# Editing a minibinder against a UspA domain-containing protein

The target is a UspA domain-containing protein.

Target sequence: MAALMNEPAKKAGLPNREDEFVPQRIAGPVVAGVVPGQPPAVVHSAARLAYSLNVKLICAYVDITSYLSNERDDQDLLQSTGEDGTVDDVEQTSAHLREHLQAVLGKAGIRWSLLTLVGEPARALARLADSADASVIVVGTREGRVGARLEQLLLGSVAVHLTHRQARPVVVVPLAPQRRHRPKEDG

Starting minibinder: MITEEELRKYLTDEEWELFKLSKKEERKDAVYYYGKSKDGSFIKIRVPKDTDDVTIIIALLPKD

Computed backbone of the complex, before any changes:
Amino acid sequence: MAALMNEPAKKAGLPNREDEFVPQRIAGPVVAGVVPGQPPAVVHSAARLAYSLNVKLICAYVDITSYLSNERDDQDLLQSTGEDGTVDDVEQTSAHLREHLQAVLGKAGIRWSLLTLVGEPARALARLADSADASVIVVGTREGRVGARLEQLLLGSVAVHLTHRQARPVVVVPLAPQRRHRPKEDG
Amino acid sequence: MITEEELRKYLTDEEWELFKLSKKEERKDAVYYYGKSKDGSFIKIRVPKDTDDVTIIIALLPKD
């Protein structure tokens, strides 16, 4: 008697296992960190993921220039820091980046948008991904083909900072060593 | 064009409070939101009418 009645009840005695994988489809958007002059591999990889997963691609540009304007000579990147000029510079950069993304993605049949944010990139991307319930965050290993060492340094560490600030998967797109500055033979 | 409900998702609760104080200005190609508090915190959002793009520029001054 107990054996016949216990088959369903024995399953009820199993401990709850937080380690159990429960299948469910990925539904959240792909969030990609993008910057002007970035190698196309980052956007291509993020777009391929979004296409394959049938989810939206959110391209996020995080402007760090106002955060770093006092640290060194970034005057070539920042025209001015006047009260309204900083906002206009961000909008101009965003419009330029949007035109580039339209040329890259506009015929791909992918739902995508560009979000422009200001602040520290890893924090901004982590907050965006949480707010959008993103499935994954995509960033490059080294960003910026421009000669701004500060952008390259900060973007190169974004993936590490993301692992400390949030829990969703981070996809790091390797950027081939392009030798962004080759030392001359004599310098 | 993104809706205000979608826009809410991109803002923290603190940023949303500043957004609720912002002025809305509708222009031909986009809707703009601009707000500035007395402590110097500010928000500017541009929502284009012909895409799902958005520009969100927010600076919140530290409270502690």

All structures and binding outcomes here are computed predictions, not experimental measurements.

## Round 1: p.Arg27Lys and p.Ala59Lys

Introduced into the starting design, these edits produce a predicted gain in binding. Binder position 27, in strand 1, has no steady contact either way. In strand 4, Lys59 forms a salt bridge to target Asp74 that alanine cannot make. The pose also shifts, bringing binder Tyr34 against target Thr81 and binder Phe42 against target Leu78, so the bridge need not be the cause. This becomes the baseline.

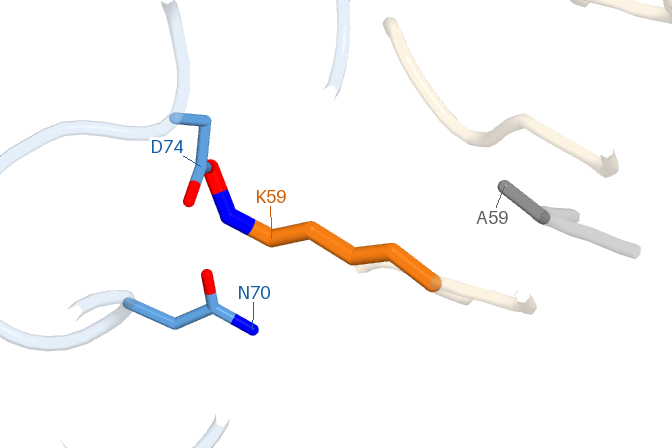
The p.Ala59Lys edit near Asn70 and Asp74, with the old side chain gray, the new one orange and target residues blue. Dashes in these pictures mark polar contacts in a single prediction; the discussion ignores those that don't recur across predictions.

## Round 2: p.Tyr10Met and p.Lys44Leu

Relative to the baseline, this pair is expected to bind far worse. Binder Tyr10, in helix 1, lies against target Ile58 and Leu115 and hydrogen-bonds to target Lys56. Binder Lys44, in strand 3, hydrogen-bonds to the target's Ser80 backbone. Neither replacement side chain can donate such a bond, which may be why the variant has no reliable placement. The baseline stands.

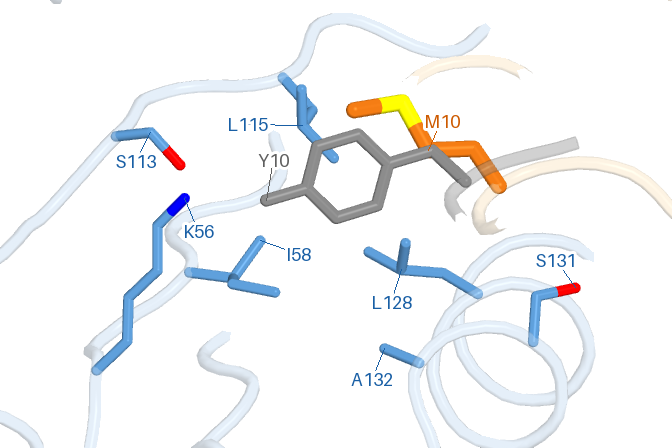
The p.Tyr10Met edit with target Lys56, Ile58, Leu115 and Leu128.

## Round 3: p.Lys44Arg

The p.Lys44Arg variant is predicted to bind the target better. Where lysine meets the target's Ser80–Thr81 loop, arginine rests on helical Val87 and forms a salt bridge with Glu91, as lysine does in the starting pose. Its longer reach and broad guanidinium plausibly hold that arrangement better, although binder Tyr34 leaves target Thr81. We keep Arg44.

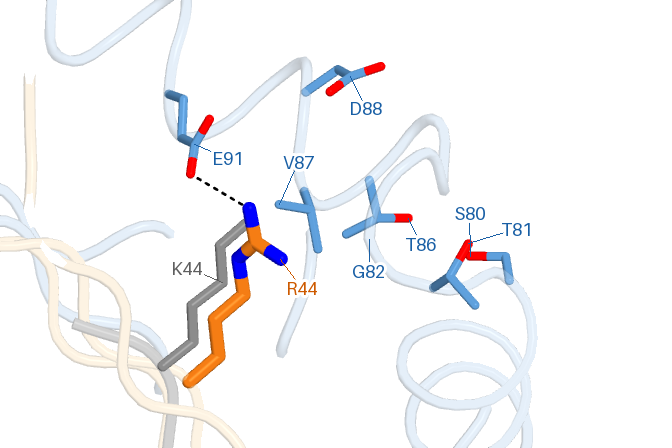
The p.Lys44Arg edit with target Ser80, Thr81, Val87 and Glu91.

## Round 4: p.Lys9Gln and p.Asp52Val

Predicted affinity for this pair is severely compromised. In binder helix 1, Gln9 retains the backbone hydrogen bond to target Ser131 and adds one to Ala132. Loop position 52 only grazes the target, as aspartate or valine. The pose shifts, however: binder Tyr10 gains contacts, while binder Asp53 loses its bond to the target's Leu114 backbone and binder Val54 leaves target Leu115. That loosening may explain the loss. Neither edit stays.

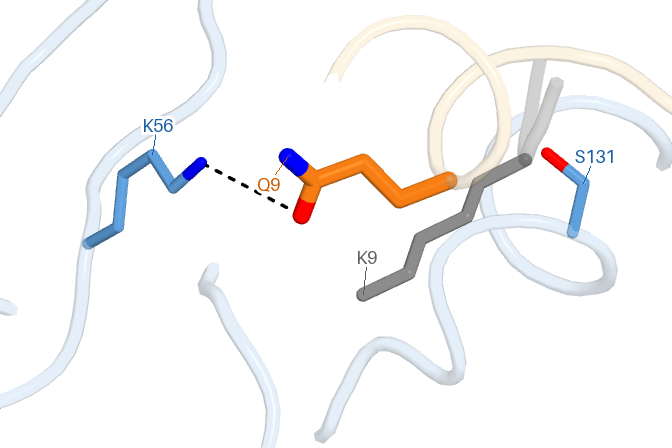
The p.Lys9Gln edit with target Lys56 and Ser131.

## Round 5: p.Tyr32Ile and p.Val54Ile

Introduced into the baseline, these edits produce a large predicted loss, with no dependable pose. Binder Tyr32, in strand 2, only brushes target Glu91. Binder Val54, in strand 4, pairs its backbone with target Leu114 and Thr116 and lies against Leu115. Isoleucine could crowd that pairing, or losing the tyrosine could unsettle the binder's fold. We drop both.

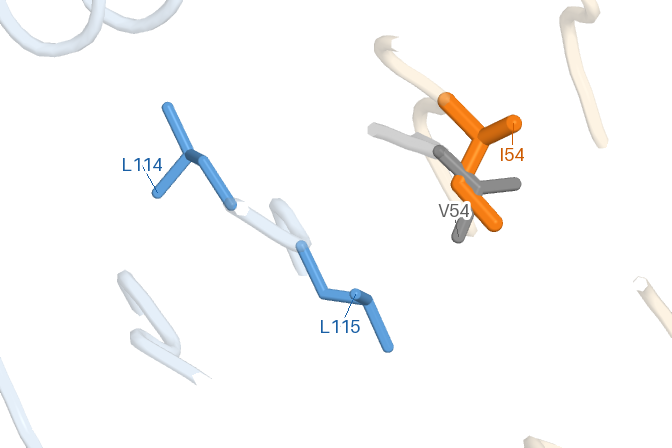
The p.Val54Ile edit with target Leu114 and Leu115.

## Round 6: p.Leu21Gln and p.Ile58Ala

Compared with the baseline, this pair is predicted to bind better. Neither binder position, 21 in helix 2 or 58 in strand 4, touches the target steadily before or after, so the contacts do not explain the gain. Both edits carry forward.

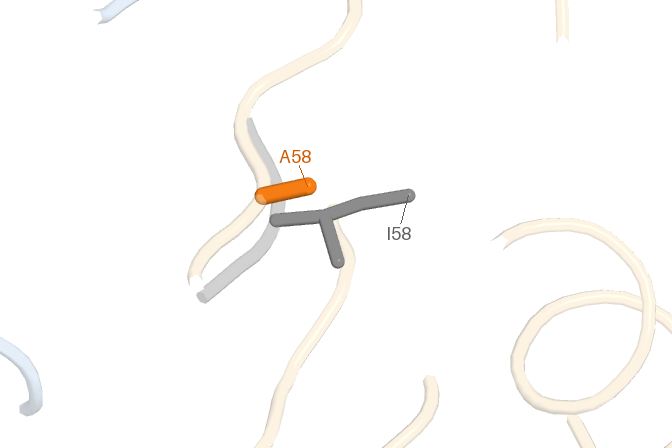
The p.Ile58Ala edit, with no target residue close enough to draw.

## Round 7: p.Leu60Ile

This variant is expected to bind about as well as the baseline. The swap is conservative, at a binder loop position with no lasting target contact. The pose shifts and binder Phe42 leaves target Asp74, apparently at little cost. Leu60 stays.

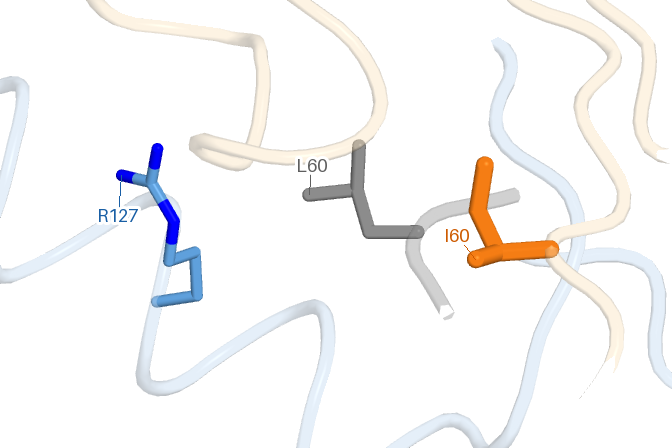
The p.Leu60Ile edit with target Arg127.

## Round 8: p.Tyr10Arg and p.Phe42Glu

Modelled affinity is badly compromised, and the variant cannot be placed with confidence. Binder Tyr10 covers target Ile58, Leu115, Leu128 and Ala132 while hydrogen-bonding to Lys56. Binder Phe42, in strand 3, lies against target Asp74 and Leu78. Each edit replaces a ring with a charge, beside both nonpolar surface and a like charge, so either could be responsible. Both are discarded.

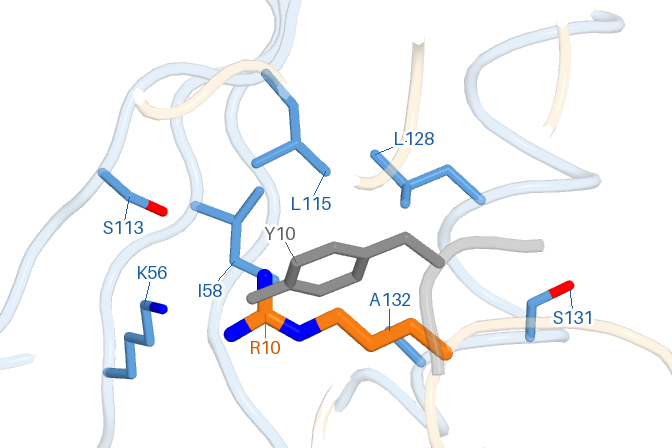
The p.Tyr10Arg edit, laid onto the baseline pose, with target Lys56, Ile58, Leu115 and Leu128.

## Round 9: p.Val54Ala and p.Ile56Gln

Together these edits produce a large loss in computed binding, and no convincing pose emerges. Binder Val54 and Ile56 pair strand 4 with the target's strand at Leu114 and Thr116, while their side chains meet Leu115 and Leu117. Alanine and glutamine could still make backbone bonds, but they offer less hydrophobic packing and favor strands less, which plausibly undermines the pairing. The baseline is unchanged.

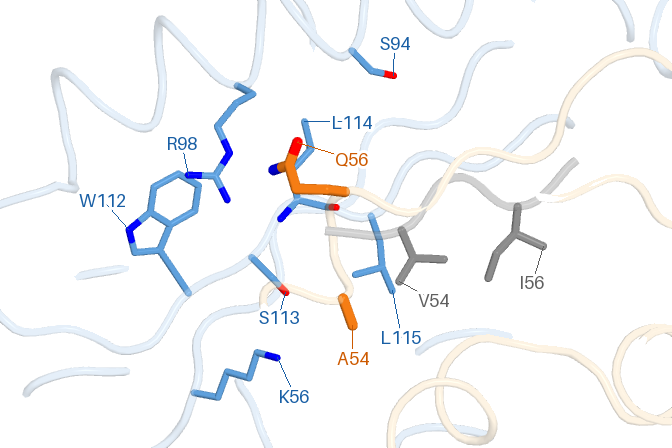
The p.Val54Ala and p.Ile56Gln edits, laid onto the baseline pose, with target Arg98, Leu114 and Leu115.

## Round 10: p.Thr51Asn and p.Lys59Ala

Relative to the baseline, this pair is predicted to bind about the same. Binder loop position 51 touches target Arg98 with either side chain. Ala59 gives up the salt bridge to target Asp74, and binder Phe42 also leaves that residue as the pose shifts. Unless Asn51 compensates, the bridge from round 1 contributes little. Neither edit is adopted.

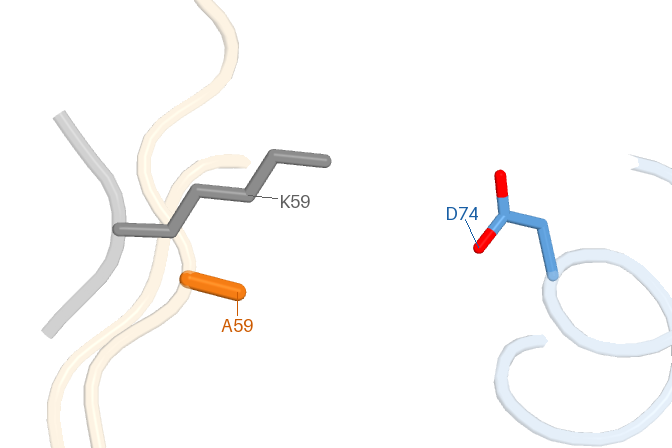
The p.Lys59Ala edit with target Asp74.

## Round 11: p.Arg44Leu

The p.Arg44Leu variant is predicted to bind worse. Leucine sits against target Thr81 and Val87 but cannot form the salt bridge to Glu91. Binder Arg46 picks up that partner without making good the loss. This single edit suggests that position 44 benefits from charge as well as packing, and we retain arginine.

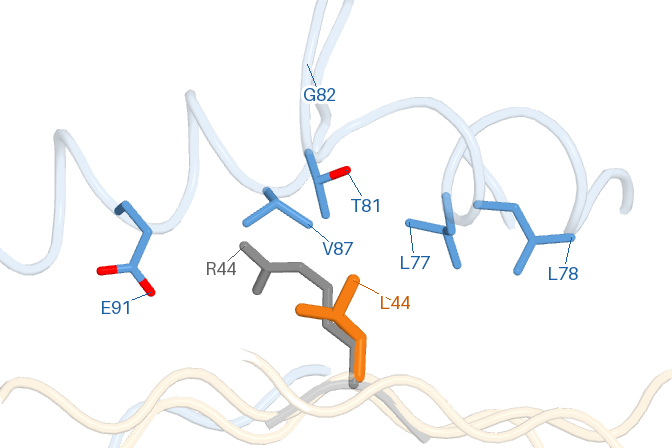
The p.Arg44Leu edit with target Thr81, Val87 and Glu91.

## Round 12: p.Asp52Glu and p.Thr55Val

Predicted affinity for this pair is improved. Binder Asp52 only skims target Lys56 and Ser113, whereas glutamate, a methylene longer, forms salt bridges with target Lys56 and Arg111. In strand 4, Val55 keeps threonine's shape and its contact with target Thr116. Binder Leu11 gains a backbone hydrogen bond to target Arg127, though binder Arg8 now sits near that like charge and binder Phe42 leaves target Asp74. The salt bridges are the likeliest cause, but neither edit is isolated. Both join the baseline.

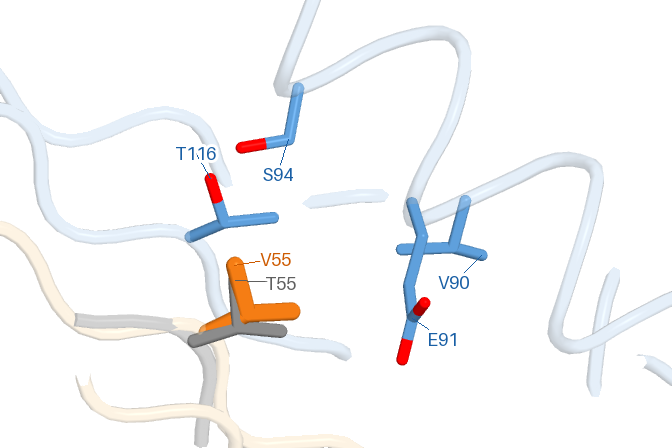
The p.Thr55Val edit with target Val90, Glu91, Ser94 and Thr116.

## Round 13: p.Arg44Glu and p.Asp53Gly

Added to the baseline, these edits produce a steep predicted loss and leave the pose uncertain. Binder Glu44 would face target Glu91 with the same charge. Binder Asp53, in the loop before strand 4, forms a salt bridge with target Arg98 and a hydrogen bond to the Leu114 backbone, and glycine has no side chain to offer. Either change could be costly, and neither is kept.

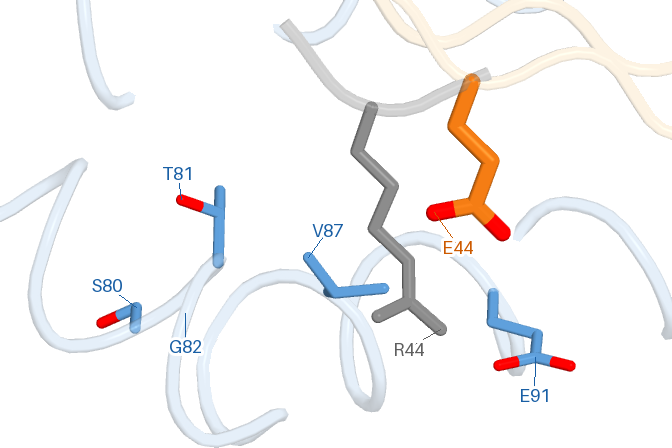
The p.Arg44Glu edit with target Thr81, Val87 and Glu91.

## Round 14: p.Lys59Ile

Against the baseline, this edit is expected to leave binding about the same. By now binder Lys59 only grazes target Glu71, and isoleucine instead rests on target Leu77. As in round 10, the position seems tolerant. Lys59 remains.

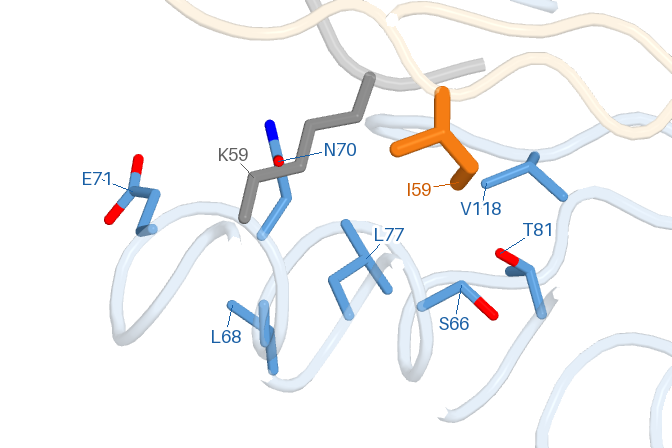
The p.Lys59Ile edit with target Glu71, Leu77 and Val118.

## Round 15: p.Glu52Ser and p.Lys59Tyr

This variant is predicted to bind far worse. Binder Ser52, short and uncharged, loses the salt bridges to target Lys56 and Arg111, while binder Tyr59 meets target Leu77. At target Arg127, a salt bridge from binder Glu15 replaces the Leu11 bond, and binder Arg8 moves off. Since position 59 tolerates other changes, Ser52 is the stronger suspect, though tyrosine's bulk may contribute. We keep neither.

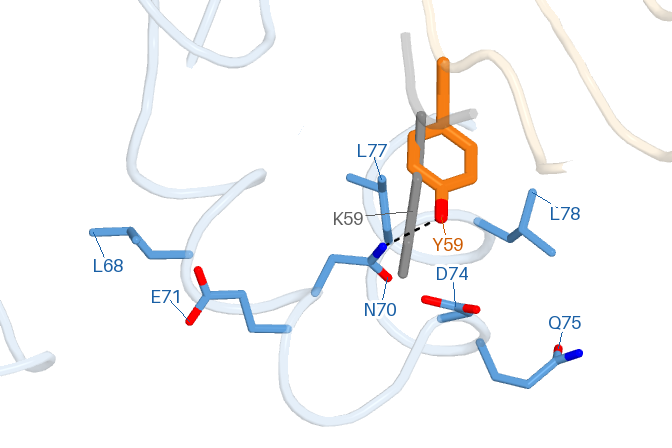
The p.Lys59Tyr edit with target Glu71, Asp74, Leu77 and Leu78.

## Round 16: p.Glu25Ala and p.Ile57His

Computed affinity is heavily compromised. Binder position 25, in strand 1, makes no steady contact either way. In strand 4, Ile57 nestles among target Val87, Val90 and Val118, but the more polar histidine retains only Val118. The pose shifts and the contacts around binder helix 1 rearrange. Poorer packing on the valines is the likely explanation, and the baseline holds.

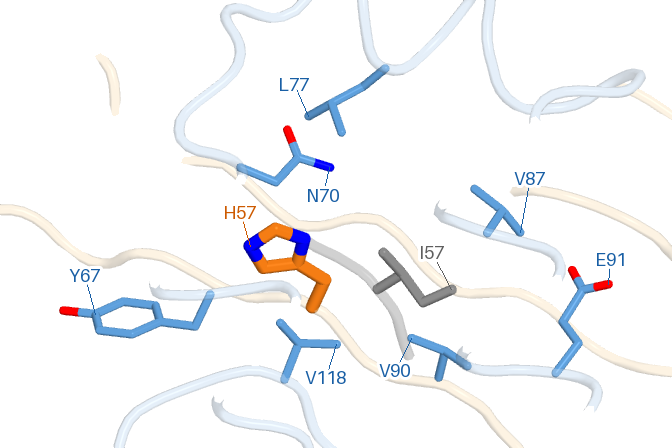
The p.Ile57His edit with target Val87, Val90 and Val118.

## Round 17: p.Glu25Pro and p.Asp53Ser

Introduced into the baseline, these edits produce a large predicted loss, with no trustworthy placement. Binder Ser53 cannot replace aspartate's salt bridge to target Arg98. Binder Glu25 has no steady target contact, but proline there could distort strand 1, so the cause is ambiguous. Both are dropped.

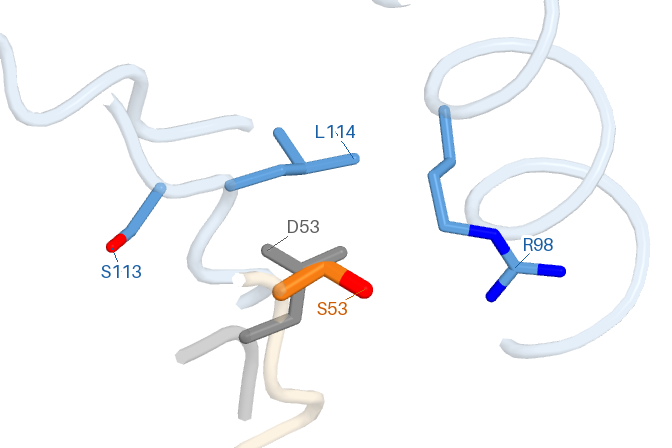
The p.Asp53Ser edit with target Arg98, Ser113 and Leu114.

## The resulting design

The best design comes from round 12 and carries p.Leu21Gln, p.Arg27Lys, p.Lys44Arg, p.Asp52Glu, p.Thr55Val, p.Ile58Ala and p.Ala59Lys. It is predicted to bind far better than the start, with a confidently modelled interface.

Final sequence: MITEEELRKYLTDEEWELFKQSKKEEKKDAVYYYGKSKDGSFIRIRVPKDTEDVVIIAKLLPKD

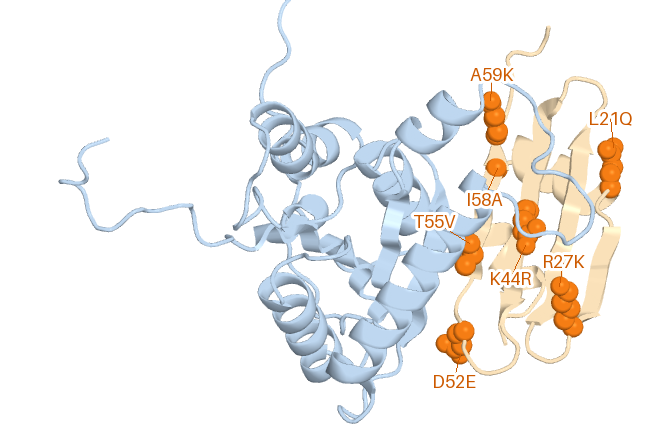
The final complex, with the target pale blue, the binder pale orange and side chains that differ from the start as orange spheres.

## What this target wants

The predictions favor a binder strand that pairs with target Leu114 and Thr116, carrying branched hydrophobic side chains: Val54, Val55, Ile56 and, against the target's valine patch, Ile57. They also favor binder Tyr10 over target Leu115 and Leu128, and binder Phe42 on target Leu78.

Around this core, they favor complementary charges with enough reach: binder Arg44 for target Glu91, binder Glu52 for target Lys56 and Arg111, and binder Asp53 for target Arg98. Binder positions 59 and 60 look more permissive.

The changes to avoid are removing or reversing those charges, replacing the aromatic rings, resizing binder Val54, and putting polar residues at binder positions 56 or 57. Of these warnings, only the one for position 44 rests on a single edit; the others are inferred from pairs.